Side-chain swaps in a minibinder for a Colletotrichum beta-helix protein

The target is a Pel9A-like right-handed beta-helix region domain-containing protein from Colletotrichum, possibly just one domain of it.

Target sequence: MIPSKSSPPPLALLALLLSGAYHTTARDIFVSPAGTGTGTLDAPYGSIQSAVGAAVAGDTIFLRGGTYAPTANIQIAKSGTRTQPITARAYPGEKVIVDGENMPGLTNGPYGIYARDASHNTYANISTHDNYETGFQLEGASSNNTVANLDSYRNRDPRKNGESADGFACKSGSGEGNVLRNARLWDNVDDGLDLFMFGSAVVLEEVYAWGNG

Starting binder sequence: MSEEERKPRLKEVFLKGYTLVIVIENVKDIEEMMRFLEENKEEIKEIKKKYEGKAKNVVIIGERPEE

Computed backbone of the complex, before any changes:
Amino acid sequence: MIPSKSSPPPLALLALLLSGAYHTTARDIFVSPAGTGTGTLDAPYGSIQSAVGAAVAGDTIFLRGGTYAPTANIQIAKSGTRTQPITARAYPGEKVIVDGENMPGLTNGPYGIYARDASHNTYANISTHDNYETGFQLEGASSNNTVANLDSYRNRDPRKNGESADGFACKSGSGEGNVLRNARLWDNVDDGLDLFMFGSAVVLEEVYAWGNG
Amino acid sequence: MSEEERKPRLKEVFLKGYTLVIVIENVKDIEEMMRFLEENKEEIKEIKKKYEGKAKNVVIIGERPEE
């Protein structure tokens, strides 16, 4: 920016504008299990974590079909806004599987898909399994999130007496407006669904559990 | 119980707090559970309607067959 002869310091104004609330262009970010690119349709990211790192409010992360087998859990601390949510979902008509077999097994975690202090996000059409402890966990100051069309199964807890590996959990915090919709939670070592120590109601719609515990 | 006599069936319906819990027994896998629910969707809808106003959430649980 070239300042005018009487303008306020242009760097302060430019920094405010660049950080401003007027970022309105939503992007589609693409991920594929074999991707090696920078998140475009033709050159997708290879890891879900890279796409999460790139996402800002209003963006949609499209997961292309196949099996993702990350060696670390998927950690989400990004938030959308009420009018510009972040969405992470399977590309229409494609089956997305997150296989947690190769994640490190830790006491209390690391949980397969782990969203902490993250709000106004939508997660849809993901299957995850064989995670160390819970398959999908919302935690902390998390509000107005939707988890839809979730399969979460065979999650395990080999370092405990099978008391912590859930299909879905929303715990250890508070926040209104969280929804679990159309979830199948099965063959988990502990519970299908765990809301322990979460201080706000979680809306449960079409939640099905089988063979847990 | 013989293979012919083992069928998924509604076992129990109750409230735990404000959550309606519907339990189905003799379910061998998740696909069988989903099939049972589709085949019996009207009965399930009637159960949910009976607890309308008392329950805020619904969870449906399938139990493995006994050995």
């Amino acid at each position: 920016m070239i300042p005018s002869k009487s303008s306020p310091p242009p760097l302060a104004l430019l920094a405010l504008l660049l950080s401003g609330a007027y970022h309105t262009t939503a992007r589609d970010i693409f991920v594929s299990p074999a991707g090696t690119g920078t998140g475009t349709l033709d050159a997708p990211y290879g890891s879900i974590q890279s796409a999460v790192g790139a996402a800002v409010a209003g963006d949609t992360i499209f997961l292309r079909g196949g099996t993702y087998a990350p060696t670390a859990n998927i950690q989400i601390a990004k938030s959308g806004t009420r009018t510009q949510p972040i969405t992470a979902r399977a590309y229409p008509g494609e089956k997305v599987i997150v296989d947690g077999e190769n994640m490190p097994g830790l006491t209390n975690g690391p949980y397969g898909i782990y969203a902490r202090d993250a709000s106004h996000n939508t997660y849809a059409n993901i299957s995850t399994h064989d995670n160390y402890e819970t398959g999908f966990q919302l935690e902390g100051a998390s509000s107005n999130n939707t988890v839809a069309n979730l399969d979460s199964y065979r999650n395990r807890d080999p370092r405990k007496n099978g008391e912590s590996a859930d299909g879905f959990a929303c715990k250890s915090g508070s926040g209104e407006g969280n929804v679990l919709r159309n979830a199948r939670l099965w063959d988990n070592v502990d519970d299908g669904l765990d809301l322990f120590m979460f201080g706000s109601a979680v809306v449960l719609e079409e939640v099905y559990a089988w063979g847990n515990g | 119980m013989s293979e012919e006599e083992r069928k998924p069936r509604l076992k129990e319906v109750f409230l735990k707090g404000y959550t309606l819990v519907i339990v189905i027994e003799n379910v061998k896998d998740i696909e069988e559970m989903m099939r049972f629910l589709e085949e019996n969707k009207e009965e399930i809808k009637e159960i949910k309607k009976k607890y309308e106003g008392k329950a805020k959430n619904v969870v449906i649980i399938g139990e493995r067959p006994e050995e």

However plausible they seem, all the structures and binding effects here are computed predictions, not measurements.

What does Ile30Arg, in the binder's first helix, do to the starting design?

Result: Predicted affinity is much lower. Ile30 rests against the target's Arg184 and Trp186, whereas the arginine variant cannot be placed reliably on the target. A positive charge beside Arg184 and the loss of a nonpolar contact are both plausible causes.

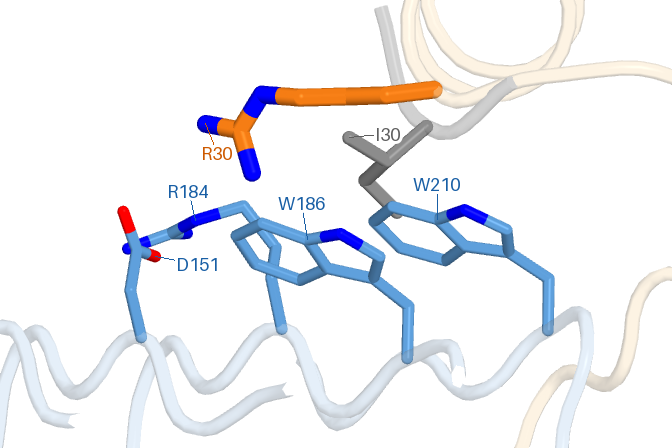
Ile30Arg, with the old side chain in gray, the new one in orange, and target residues Asp151, Arg184, Trp186 and Trp210 in blue. In every panel, a dashed line is a polar contact in that particular model; the discussion ignores those that don't recur across predictions.

How does Ile30Val fare at the same position?

Result: It is predicted to be strongly deleterious. Valine, one carbon smaller, still meets the target's Trp186 but loses Arg184. Being nonpolar is apparently not enough, and isoleucine's reach may matter too.

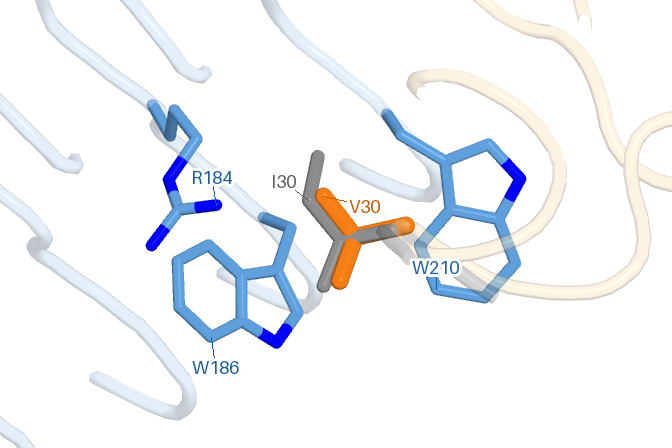
Ile30Val with target residues Arg184, Trp186 and Trp210.

What about Asp29Tyr, in the binder loop just before that helix?

Result: Predicted affinity falls sharply. Asp29 only grazes the target's Trp210, yet tyrosine leaves the binding arrangement uncertain. So faint a contact does not explain the loss, though aspartate often stabilizes the start of a helix and may do so here.

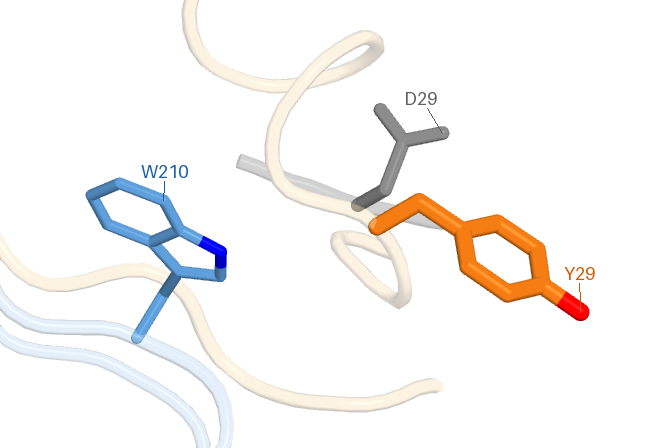
Asp29Tyr with target residue Trp210.

What follows from Asn57Ser, in the binder's third strand?

Result: The swap is predicted to be beneficial, and it enters the running best. Asn57 hydrogen bonds to the backbone of the target's Val202 and Leu204 and lies against Leu204. Serine retains the Leu204 bond and contact. The binder's Val58 gains backbone hydrogen bonding with Leu204, while its Ile30 loses touch with the target's Arg184. A shorter polar side chain may let the two backbones draw closer.

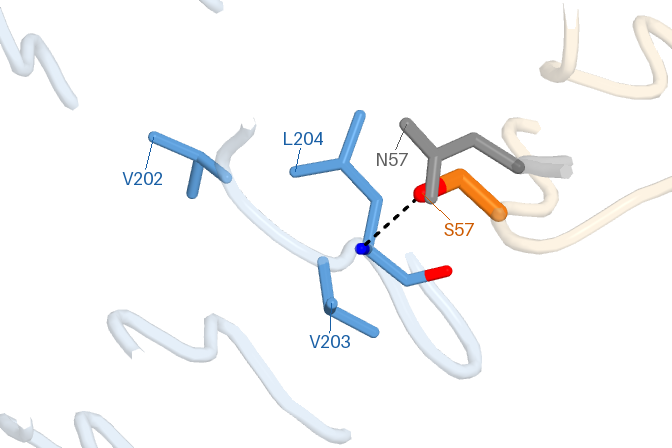
Asn57Ser with target residues Val202, Val203 and Leu204.

What happens when Ser57Ala removes that hydroxyl?

Result: Predicted affinity is far lower. Alanine still touches the target's Leu204 but loses the hydrogen bond to its backbone. The binder's Val58 gains backbone pairing with the target's Val207, evidently without compensating. Serine's advantage therefore seems to require its hydroxyl as well as its small size.

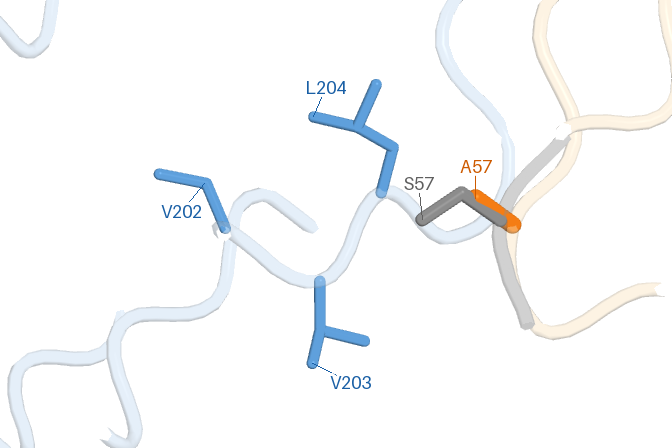
Ser57Ala with target residues Val202, Val203 and Leu204.

Farther along the strand, what does Glu63Met do?

Result: It is predicted to be neutral, so Glu63 stays. Both side chains merely brush the target's Trp210, which suggests that neither charge nor nonpolar surface counts for much here.

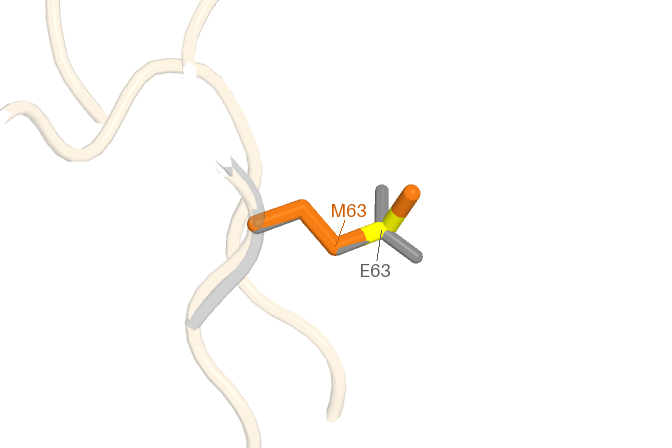
Glu63Met, with no target residue near enough to draw.

Back in the helix, what is the effect of Met33Leu?

Result: Predicted affinity is higher, and Leu33 joins Ser57 in the running best. Methionine sits against the target's Tyr208 and Ala209, while leucine hardly reaches them. The gains appear elsewhere: the binder's Ile30 meets Trp210, and its Val58 contacts Glu206 and pairs with the backbone of Val207, although its Val59 loses Leu204. The more compact leucine may allow helix and strand to settle better on the target.

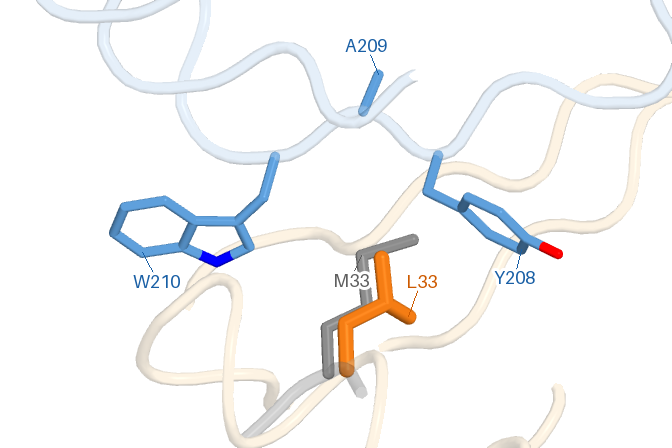
Met33Leu with target residues Tyr208, Ala209 and Trp210.

With that running best, how does Ile30Thr do?

Result: A large drop in affinity is predicted. Ile30 now touches the target's Arg184, Trp186 and Trp210, but with threonine no dependable arrangement emerges. Threonine branches like isoleucine but is smaller and polar. Together with arginine and valine, it points to a need for both nonpolar character and the right size.

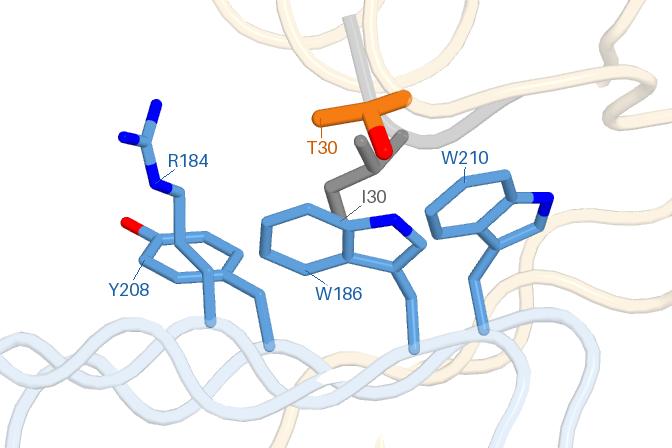
Ile30Thr with target residues Arg184, Trp186, Tyr208 and Trp210.

What does Val58Lys do in the binder's strand?

Result: This swap is predicted to be highly deleterious. Valine lies against the target's Glu206 and pairs its backbone with Leu204 and Val207. Lysine forms a salt bridge with Glu206 and keeps the Leu204 pairing, but loses that with Val207. Valine favors strand geometry, which may be worth more than a new charge pair.

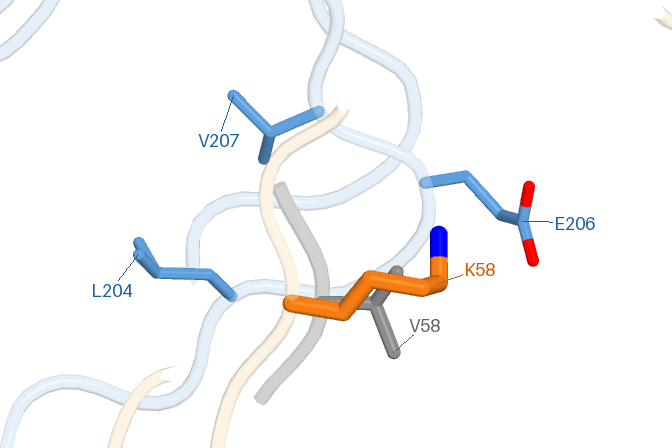
Val58Lys with target residues Leu204, Glu206 and Val207.

What comes of Glu31Ile, in the helix?

Result: Predicted affinity is essentially unchanged, and Glu31 remains. Glutamate forms a salt bridge with the target's Arg184, whereas isoleucine makes no lasting contact. The bridge appears dispensable, perhaps because water competes well for both charges.

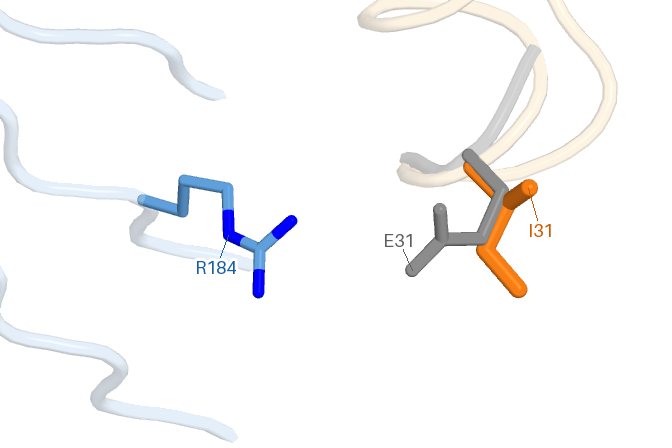
Glu31Ile with target residue Arg184.

And if Glu31Arg reverses the charge?

Result: This too is predicted to be neutral and is not kept. The bridge to the target's Arg184 disappears, with no persistent contact in its place. Unlike position 30, position 31 tolerates arginine, possibly because the side chain can turn toward solvent.

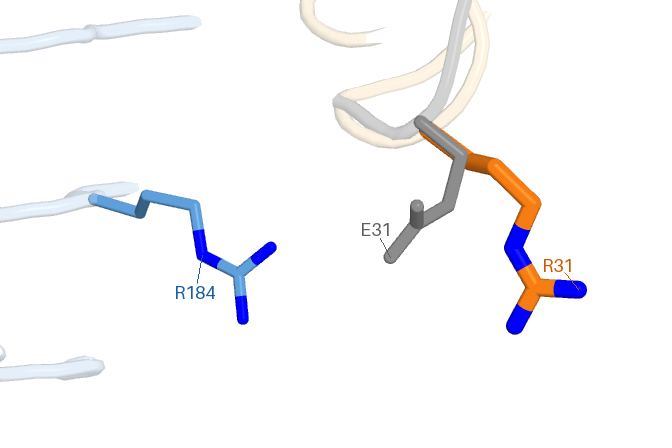
Glu31Arg with target residue Arg184.

What happens when Leu33Tyr puts a ring into the helix?

Result: Predicted affinity is lower, so Leu33 stays. Where leucine only skims the target's Tyr208 and Ala209, tyrosine presses against both, reaches Trp210 and hydrogen bonds to the Ala209 backbone. However, the binder's Met34 loses Tyr208. As with methionine, more contact at position 33 goes with a poorer prediction, perhaps because a longer side chain displaces its neighbors.

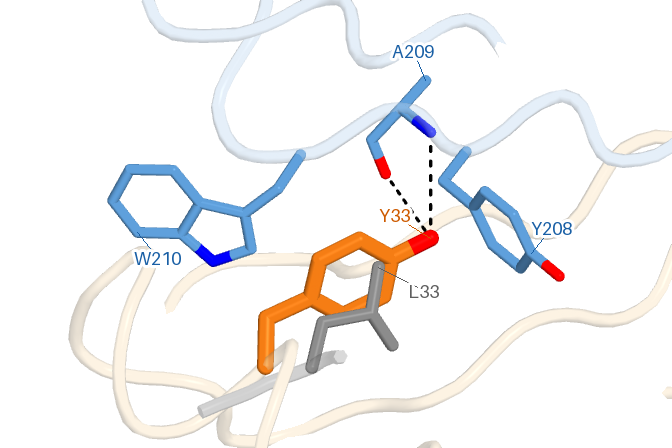
Leu33Tyr with target residues Tyr208, Ala209 and Trp210.

How does the binder's strand respond to Gly62Tyr?

Result: The predicted effect is severely deleterious. Gly62 hydrogen bonds backbone to backbone with the target's Ala209, while the tyrosine variant has no trustworthy placement. Glycine lacks a side chain and permits close approach, so there may be no room for a ring.

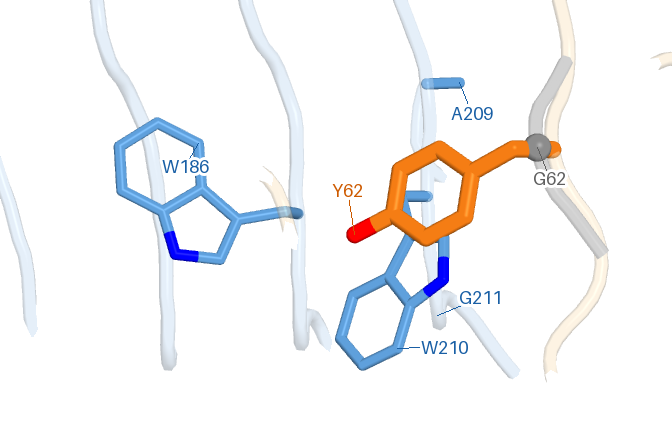
Gly62Tyr laid onto the earlier design's pose, with target residues Trp186, Ala209, Trp210 and Gly211.

What about Lys7Arg, in a loop near the binder's N-terminus?

Result: No real change in affinity is predicted, and Lys7 stays. The charge is preserved, and neither side chain engages the target consistently.

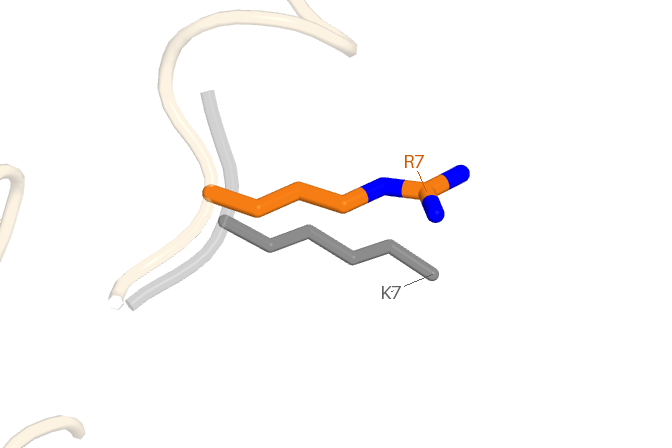
Lys7Arg, with no target residue close enough to show.

What does Val59Trp do in the third strand?

Result: It is predicted to be neutral, leaving Val59 in place. Valine touches the target's Val207, and tryptophan adds Leu193. There seems to be space for a large ring here, but the extra nonpolar contact brings no clear advantage.

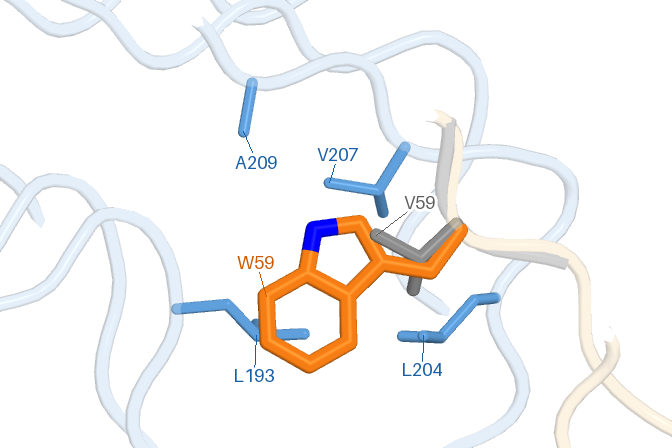
Val59Trp with target residues Leu193, Leu204, Val207 and Ala209.

Returning to the helix, how does Met34Arg fare?

Result: Predicted affinity is much lower. Methionine lies against the target's Arg184 and Tyr208, and arginine holds on to neither. The binder's Val58 also loses its Glu206 contact and Val207 pairing, although its Tyr18 gains a hydrogen bond to the backbone of the target's Val202. Repulsion from Arg184 may contribute, and the distant changes suggest that the binder shifts.

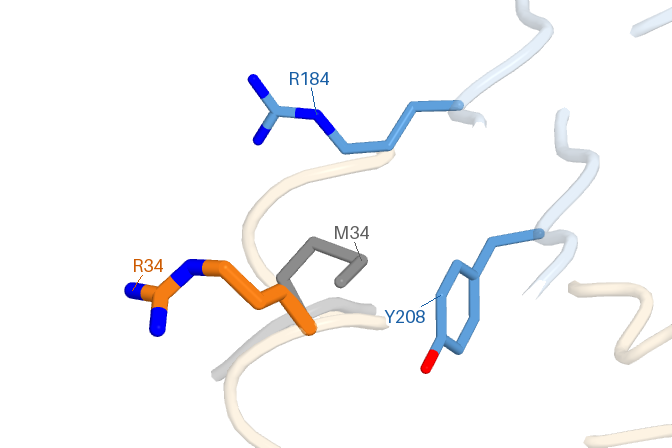
Met34Arg with target residues Arg184 and Tyr208.

What does Met34Val do in the same place?

Result: It is also predicted to be strongly deleterious. Valine keeps the target's Tyr208 but misses Arg184. The binder's Ile30 picks up Tyr208, and its Val58 and Tyr18 change just as they do with arginine. Charge alone therefore cannot explain both losses. The likelier common cause is the absence of methionine's long, uncharged bridge between Arg184 and Tyr208.

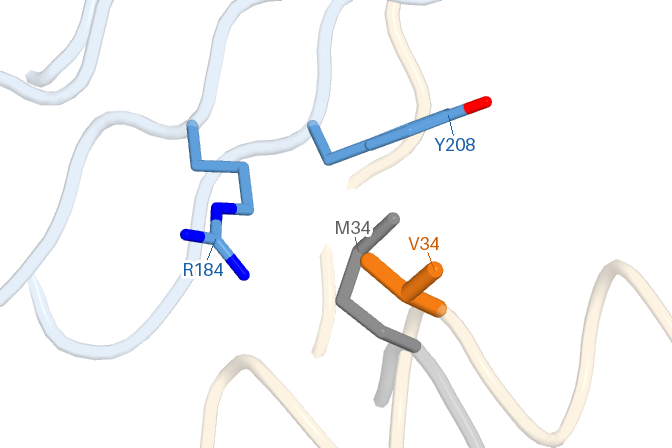
Met34Val with target residues Arg184 and Tyr208.

The best design overall carries Met33Leu + Asn57Ser. Its predicted affinity is far higher than that of the start, and its interface is modelled with confidence.

Final binder sequence: MSEEERKPRLKEVFLKGYTLVIVIENVKDIEELMRFLEENKEEIKEIKKKYEGKAKSVVIIGERPEE

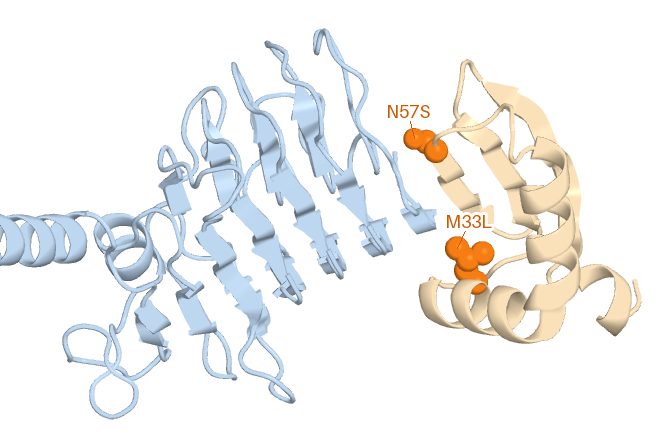
The final complex, with the target in pale blue, the binder in pale orange, and the swapped side chains Leu33 and Ser57 as orange spheres.

So what does this target want from a binder? The predictions favor a strand that pairs with the target's backbone at Leu204, Val207 and Ala209, through the binder's Val58, Ile60 and Gly62. They prefer a small hydrogen-bonding side chain at 57, strand-forming valine over lysine at 58, and glycine over a bulky ring at 62.

On the helix, they favor well-fitted nonpolar side chains: Ile30 against the target's Arg184, Trp186 and Trp210, Met34 across Arg184 and Tyr208, and a compact leucine at 33. The binder's Val27, Leu37, Lys48 and Arg64 also contact the target, at Trp210, Tyr208, Glu206 and Asp187 respectively, but like Ile60 they are never varied. Binder positions 7, 31, 59 and 63 tolerate the swaps tried.

The predictions argue against shortening or charging positions 30 and 34, removing the hydroxyl at 57, and placing tyrosine at 29, 33 or 62. An added contact or salt bridge is not favored when it comes at the expense of the helix's fit or the strand's pairing.